# Editing a minibinder against a Streptomyces thioesterase

The target, a thioesterase from Streptomyces: MTRLPLFHSTVRPEWIDYNGHMSEAYYSLVFGHATDALMAETGLGPAYRESTRCSLYTVESHIRFLQDVPDAAHLAIRTRVLGAAARKAHFAHEMYVVGDPESEPAPDALPVATTELLSVHVDQRTARAAVFPDTVRHRFTELTEPPPPWVGRSIATVA

The starting binder, 67 residues long: GREIYIILFDFDDDDDDYKILSQSMQELKDEDGNPIIIYSAKIEKKGKEIYKLIIFYKGKIYIYTYN

This is the structural model for those sequences.
Amino acid sequence: MTRLPLFHSTVRPEWIDYNGHMSEAYYSLVFGHATDALMAETGLGPAYRESTRCSLYTVESHIRFLQDVPDAAHLAIRTRVLGAAARKAHFAHEMYVVGDPESEPAPDALPVATTELLSVHVDQRTARAAVFPDTVRHRFTELTEPPPPWVGRSIATVA
Amino acid sequence: GREIYIILFDFDDDDDDYKILSQSMQELKDEDGNPIIIYSAKIEKKGKEIYKLIIFYKGKIYIYTYN
């Protein structure tokens, strides 16, 4: 199995704005946590970052806010790897409201938000883009899938 | 629904002329307790520093670029 596990999060009261729904800022925070989970699954987790001082930095994103999210909602975030090059990765997240904290979205569920990202592997000591280790790039390649239909920005991809 | 494109800079694998100097996120609150999320990035391209500031506040997103 090469499928990524879902990232789960539950909306907290402090994420709710004056309109009674999750603030757009916290959609972005939850997506950031889903990116951390992707990094953990691809060999870019905390131990890697601590020992190498390399990390992923976001350089482009496209965020769609499709439905309001209420307080206490349970969220499942599906991550799709769309491609990788020597120094960059292209991926997306789909956010769903689910009935229980660790449930999967129904097969026909529509996401409440999406993001498409281009990130660069950066050596923090030089501030320059750095080549992914072969094991990391191989893992991204294994996870790469066709883009979903809603991907609307052309971001460079590598087979 | 709303959509937002955020482009910090146009990265090309063949371009060695820039550095990504920092990215940070700060969470603040106004006097009424409304969240303010501030994302900042500093890059250097062809010897020139570029600052990006993205602010999420009260259902709006503000994007600023400084050279």

The site took in the target's strand from Tyr57 to Phe65, a helical patch around Ala25, Tyr26 and Leu29, and a surface bearing Lys88, Val120 and Arg128. All structures and binding outcomes here were computed, not measured.

## Trial 1: I7V

Ile7, in the binder's first strand, had no assignable contacts because the starting design could not be placed reliably. With I7V, predicted binding went up, and the edit was kept. Val7 packed against target Glu60, where a smaller side chain that still favors a strand may have fitted more easily.

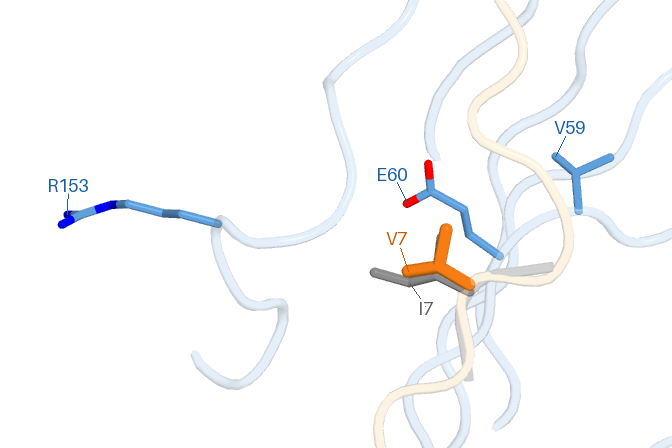
I7V near target Val59, Glu60 and Arg153, with the old side chain gray, the new one orange and target residues blue. The close-ups each come from a single predicted structure, whose polar contacts are dashed; the text counts only contacts that most of the models share.

## Trial 2: F11Y

Binder loop residue Phe11 lay against target Lys88, Val120 and Ala129. The direction of modelled binding with F11Y was upward, and the edit was carried forward. Tyr11 kept those partners, while binder Glu3 gained a salt bridge to target Arg153. A hydroxyl-bearing ring perhaps suited this partly polar patch.

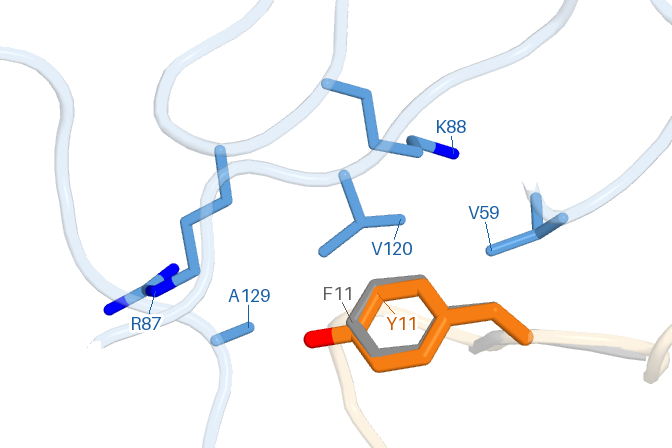
F11Y beside target Lys88, Val120 and Ala129.

## Trial 3: D16P

Binder loop residue Asp16 hydrogen-bonded through its backbone to target Arg128. The binder bearing D16P was predicted to underperform the running best. Pro16 kept that bond, but binder Tyr11 lost target Lys88, so proline's rigidity may have reshaped the loop.

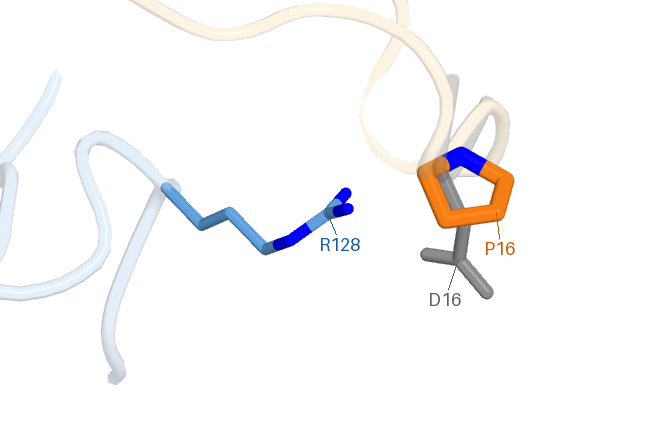
D16P beside target Arg128.

## Trial 4: I6L

Ile6, in the binder's first strand, paired backbone to backbone with target Ser61. With I6L in place, the target was engaged far worse in the model than by the running best. No reliable placement emerged. Losing beta branching may have weakened the strand in this sequence context.

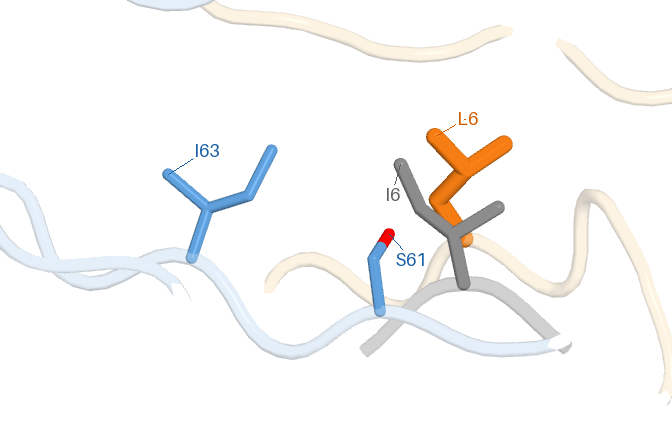
I6L overlaid on the earlier pose, near target Ser61 and Ile63.

## Trial 5: E3W and S22L

The binder's first-strand Glu3 hydrogen-bonded to target His62, packed against His62 and Arg64, and formed a salt bridge with Arg153. Its second-strand Ser22 only grazed target Tyr57. Judged against the running best, the variant's predicted hold was far looser, with no dependable pose. Tryptophan probably suited Glu3's basic surroundings poorly, though the two edits were not separated.

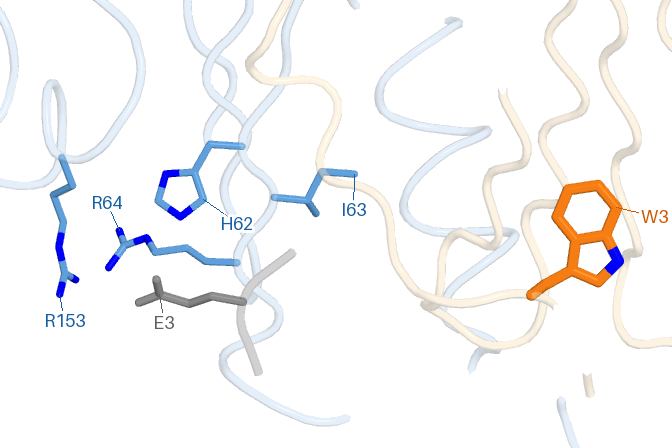
E3W overlaid on the earlier pose, near target His62, Arg64 and Arg153.

## Trial 6: I4L and I37L

The binder's first-strand Ile4 paired with the backbone of target Ile63 and touched Phe65, while its third-strand Ile37 rested on target Ala25 and Tyr26. With both leucines, computed binding went down. Leu4 lost Phe65, Leu37 lost Tyr26, and binder Tyr39 left target Ser28, although binder Leu8 gained target Thr58. Leucine's different shape could have been responsible at either position.

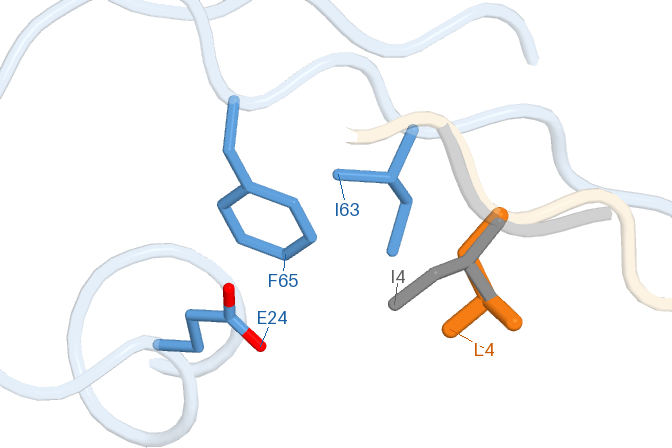
I4L near target Glu24, Ile63 and Phe65.

## Trial 7: E27F

Glu27, in the binder's second strand, lay against target Tyr26 and hydrogen-bonded to it. For E27F, the prediction pointed downward. Phe27 touched target Tyr26 and Leu29 but could not supply the hydrogen bond. Binder Glu3 also lost its bridge to target Arg153, Met25 its packing with target Leu29, and Tyr39 its bond to target Ser28. The added nonpolar surface apparently did not repay those losses.

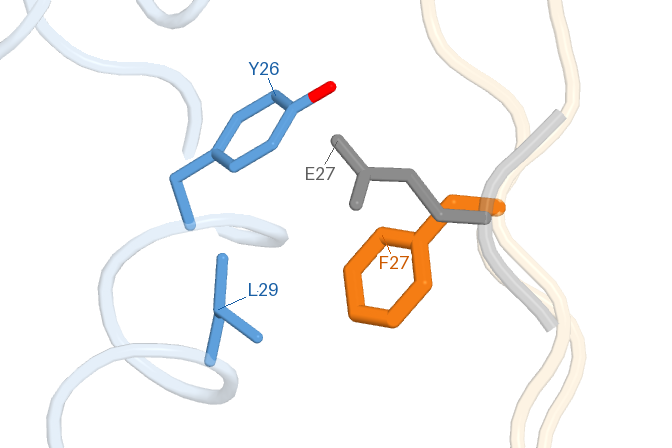
E27F beside target Tyr26 and Leu29.

## Trial 8: I6L and I43Y

Binder Ile6 paired with the backbone of target Ser61, while Ile43, in the binder's third strand, made no lasting target contact. The binder bearing both edits was predicted to outperform the running best, and both were kept.

Leu6 retained the pairing, and binder Phe9 gained target Tyr57 and Thr58. Binder Glu3, Leu8 and Lys19 gave up side-chain contacts with target Arg153, Val59 and Arg128, respectively. Since I6L alone had fared so badly, Tyr43 evidently made the difference. It had no steady target contact either, so it may have acted through the binder's fold.

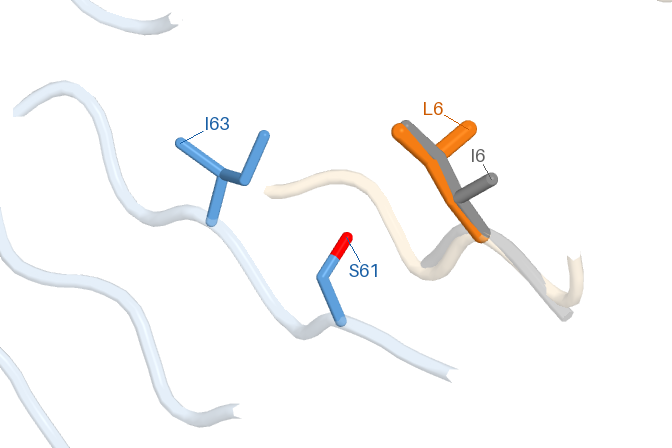
I6L near target Ser61 and Ile63.

## Trial 9: I4V

Binder Ile4 still paired with target Ile63 and leaned on Phe65. With I4V in place, the target was expected to be engaged better than by the running best, and the edit stayed. Val4 preserved both contacts, and binder Pro35 gained target Ser23. Valine trims bulk while keeping the beta branch that leucine lacks, which may have helped the strand settle.

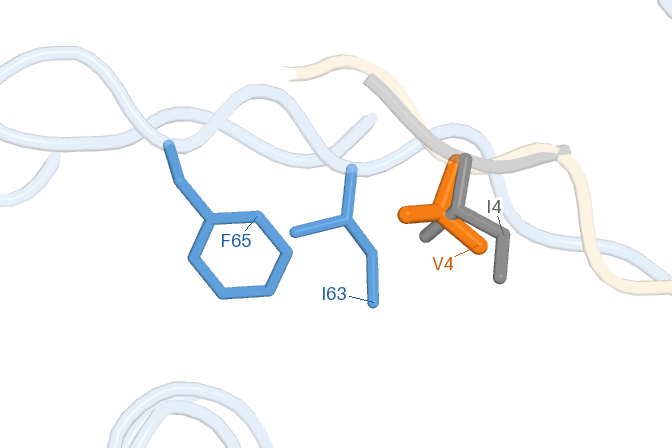
I4V beside target Ile63 and Phe65.

## Trial 10: E3I

Binder Glu3 now hydrogen-bonded to target His62 and packed against His62 and Arg64. Against the running best, the E3I variant's modelled hold was far looser, and its position became uncertain. As the tryptophan variant had suggested, this spot seemed to need a polar or acidic side chain, even without the bridge to target Arg153.

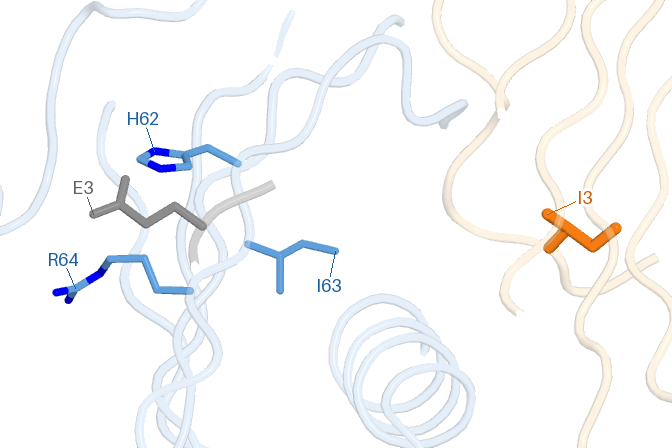
E3I overlaid on the earlier pose, near target His62 and Arg64.

## Trial 11: F9I and L28A

Binder loop residue Phe9 covered target Tyr57, Thr58 and Val59 and paired with Val59's backbone. Leu28, in the binder's second strand, had no persistent target contact. With these edits, predicted binding fell steeply, leaving no trustworthy pose. Losing the ring was a plausible cause, but Ala28 could also have loosened the binder's fold.

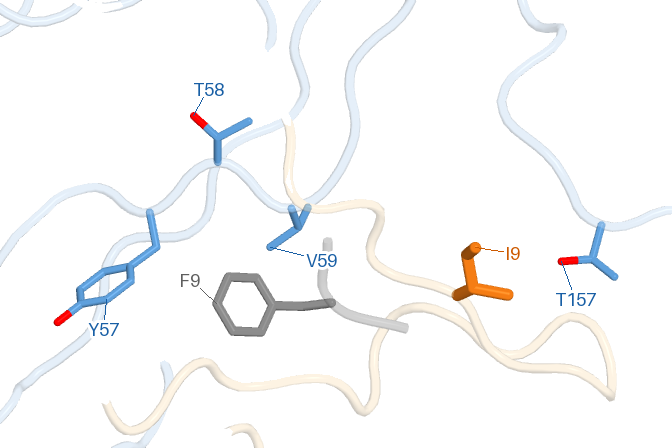
F9I overlaid on the earlier pose, near target Tyr57, Thr58 and Val59.

## Trial 12: D13H

Binder loop residue Asp13 formed a salt bridge with target Lys88. The direction of computed binding with D13H was sharply downward. His13 found no steady partner, binder Asp17 lost its bridge to target Arg128, and binder Phe9 left target Tyr57 and Thr58. New packing by binder Leu8 and Tyr11 did not compensate, suggesting that the negative charge had anchored the loop.

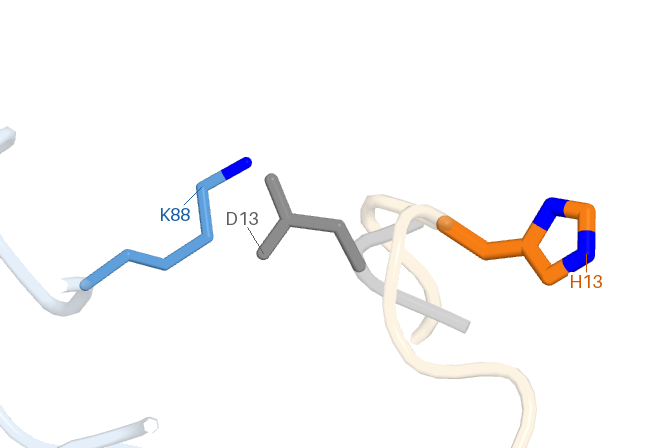
D13H near target Lys88.

## Trial 13: P35H

Pro35, in the binder's third strand, nestled against target Asp17, Ser23 and Tyr26. The binder bearing P35H underperformed the running best in the prediction. His35 hydrogen-bonded to target Tyr26 and the Glu14 backbone but packed only against Tyr26. Binder Glu27 and Lys29 lost their bonds to those same partners, so histidine seemingly displaced existing interactions.

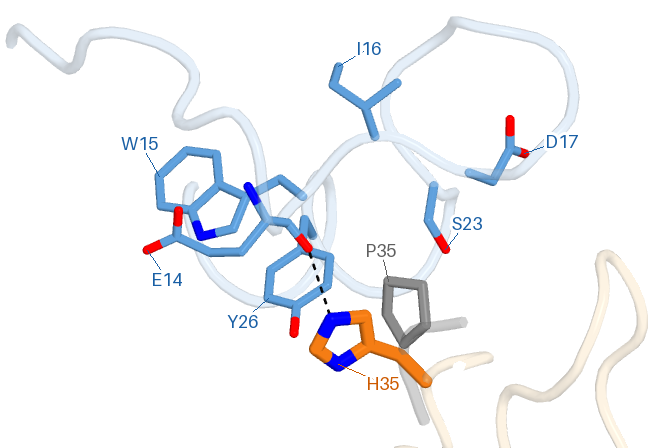
P35H among target Glu14, Asp17, Ser23 and Tyr26.

## Trial 14: K58H

Binder loop residue Lys58 lay against target Tyr18. With K58H in place, modelled engagement was far worse than for the running best, and no convincing complex formed. A flexible cation may suit that aromatic ring better than histidine does, although this contact hardly explains so large a drop.

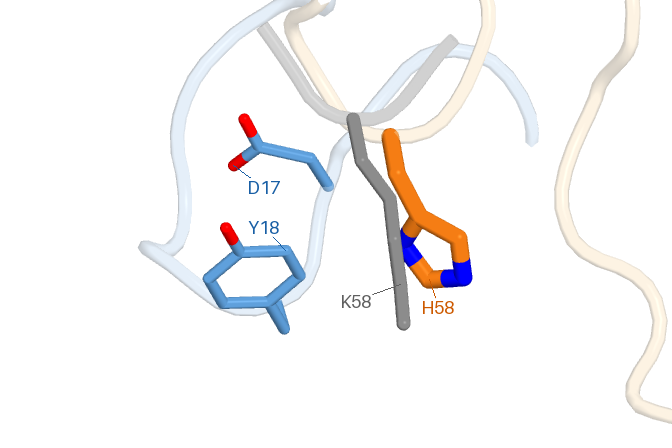
K58H near target Asp17 and Tyr18.

## Trial 15: V4L and K19F

Binder Val4 paired with target Ile63 and touched Phe65, while the binder's second-strand Lys19 touched target Ala127. Judged against the running best, the variant's predicted hold was looser.

Phe19 added contact with target Arg128, whose salt bridge switched from binder Asp17 to Asp16. Binder Glu3 and Ile20 lost packing against target His62 and Val120, respectively. Leu4 again kept the backbone bond but lost Phe65, which cast suspicion on leucine, though it was never tried alone.

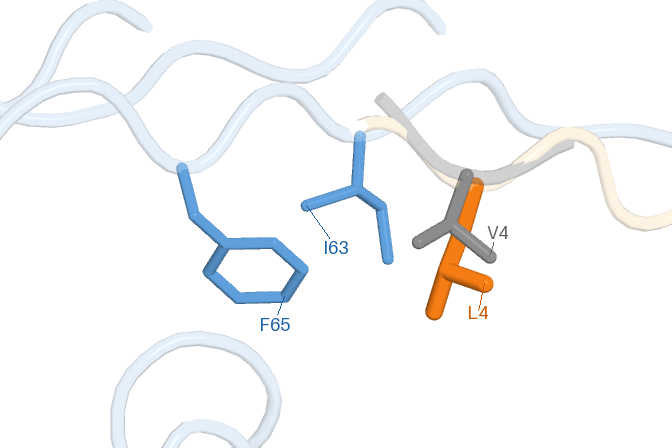
V4L near target Ile63 and Phe65.

## Trial 16: F56S

Phe56, in the binder's fourth strand, sat against target Glu24, Ala25 and Ser28. With F56S, expected binding dropped a long way, and the binder could not be placed with confidence. Serine was presumably too small and polar to cover that helical surface.

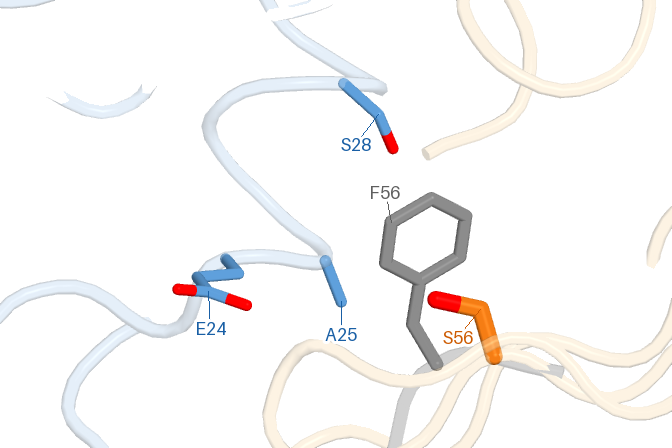
F56S overlaid on the earlier pose, near target Glu24, Ala25 and Ser28.

## Trial 17: L6K

Binder Leu6 shared a backbone hydrogen bond with target Ser61. For L6K, predicted binding headed steeply downward, without a settled pose. Lysine could make the same backbone bond, so the likelier problem was a charge where nonpolar packing was needed.

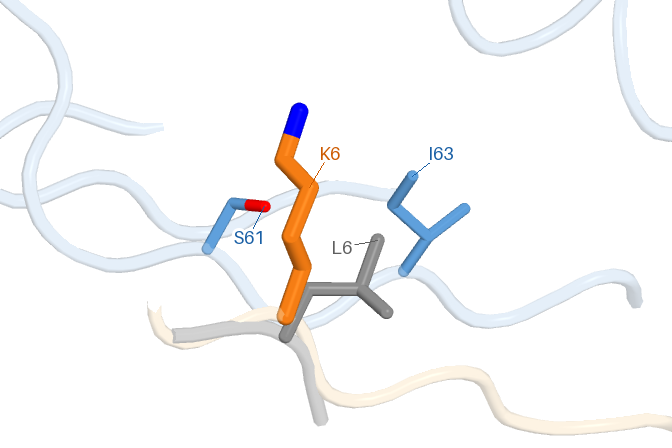
L6K overlaid on the earlier pose, near target Ser61 and Ile63.

## The design with I4V, I6L, I7V, F11Y and I43Y

The overall best came from trial 9 and was predicted to bind far better than the start, with a confidently modelled interface.

Its sequence: GREVYLVLFDYDDDDDDYKILSQSMQELKDEDGNPIIIYSAKYEKKGKEIYKLIIFYKGKIYIYTYN

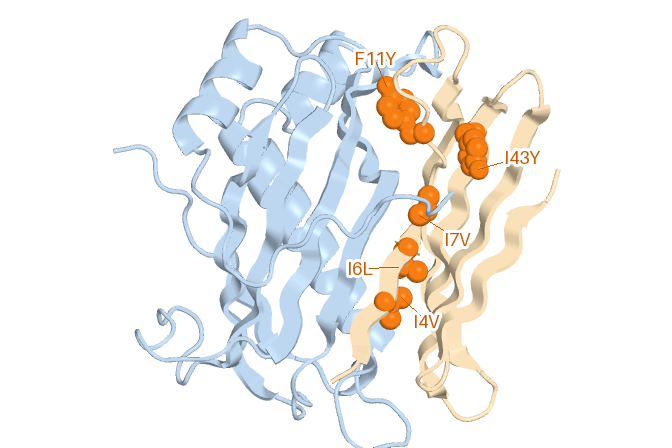
The final complex, with the target pale blue, the binder pale orange and side chains that differ from the start as orange spheres.

## What this target wants

The predictions favored a binder that paired backbone to backbone with the target's strand, from binder Arg2 at target Phe65 to binder Phe9 at target Val59. Along it they preferred small, beta-branched valines at binder positions 4 and 7, and glutamate at 3. Leucine at 6 was favored only alongside Tyr43.

Toward the target's basic surface, the favored binder offered Tyr11 to Val120 and Ala129, and its acidic Asp13 and Asp17 to Lys88 and Arg128. On the helical side it used aromatic Phe56, compact Pro35, nonpolar Ile37 and hydrogen-bonding Glu27 and Tyr39, with Lys58 against target Tyr18.

The predictions argued against hydrophobic replacements for binder Glu3 or Glu27, histidine at 13, 35 or 58, proline at 16, lysine at 6 and serine at 56. Leucine at 4 and loss of the Phe9 ring also looked unfavorable, though that evidence came only from paired edits.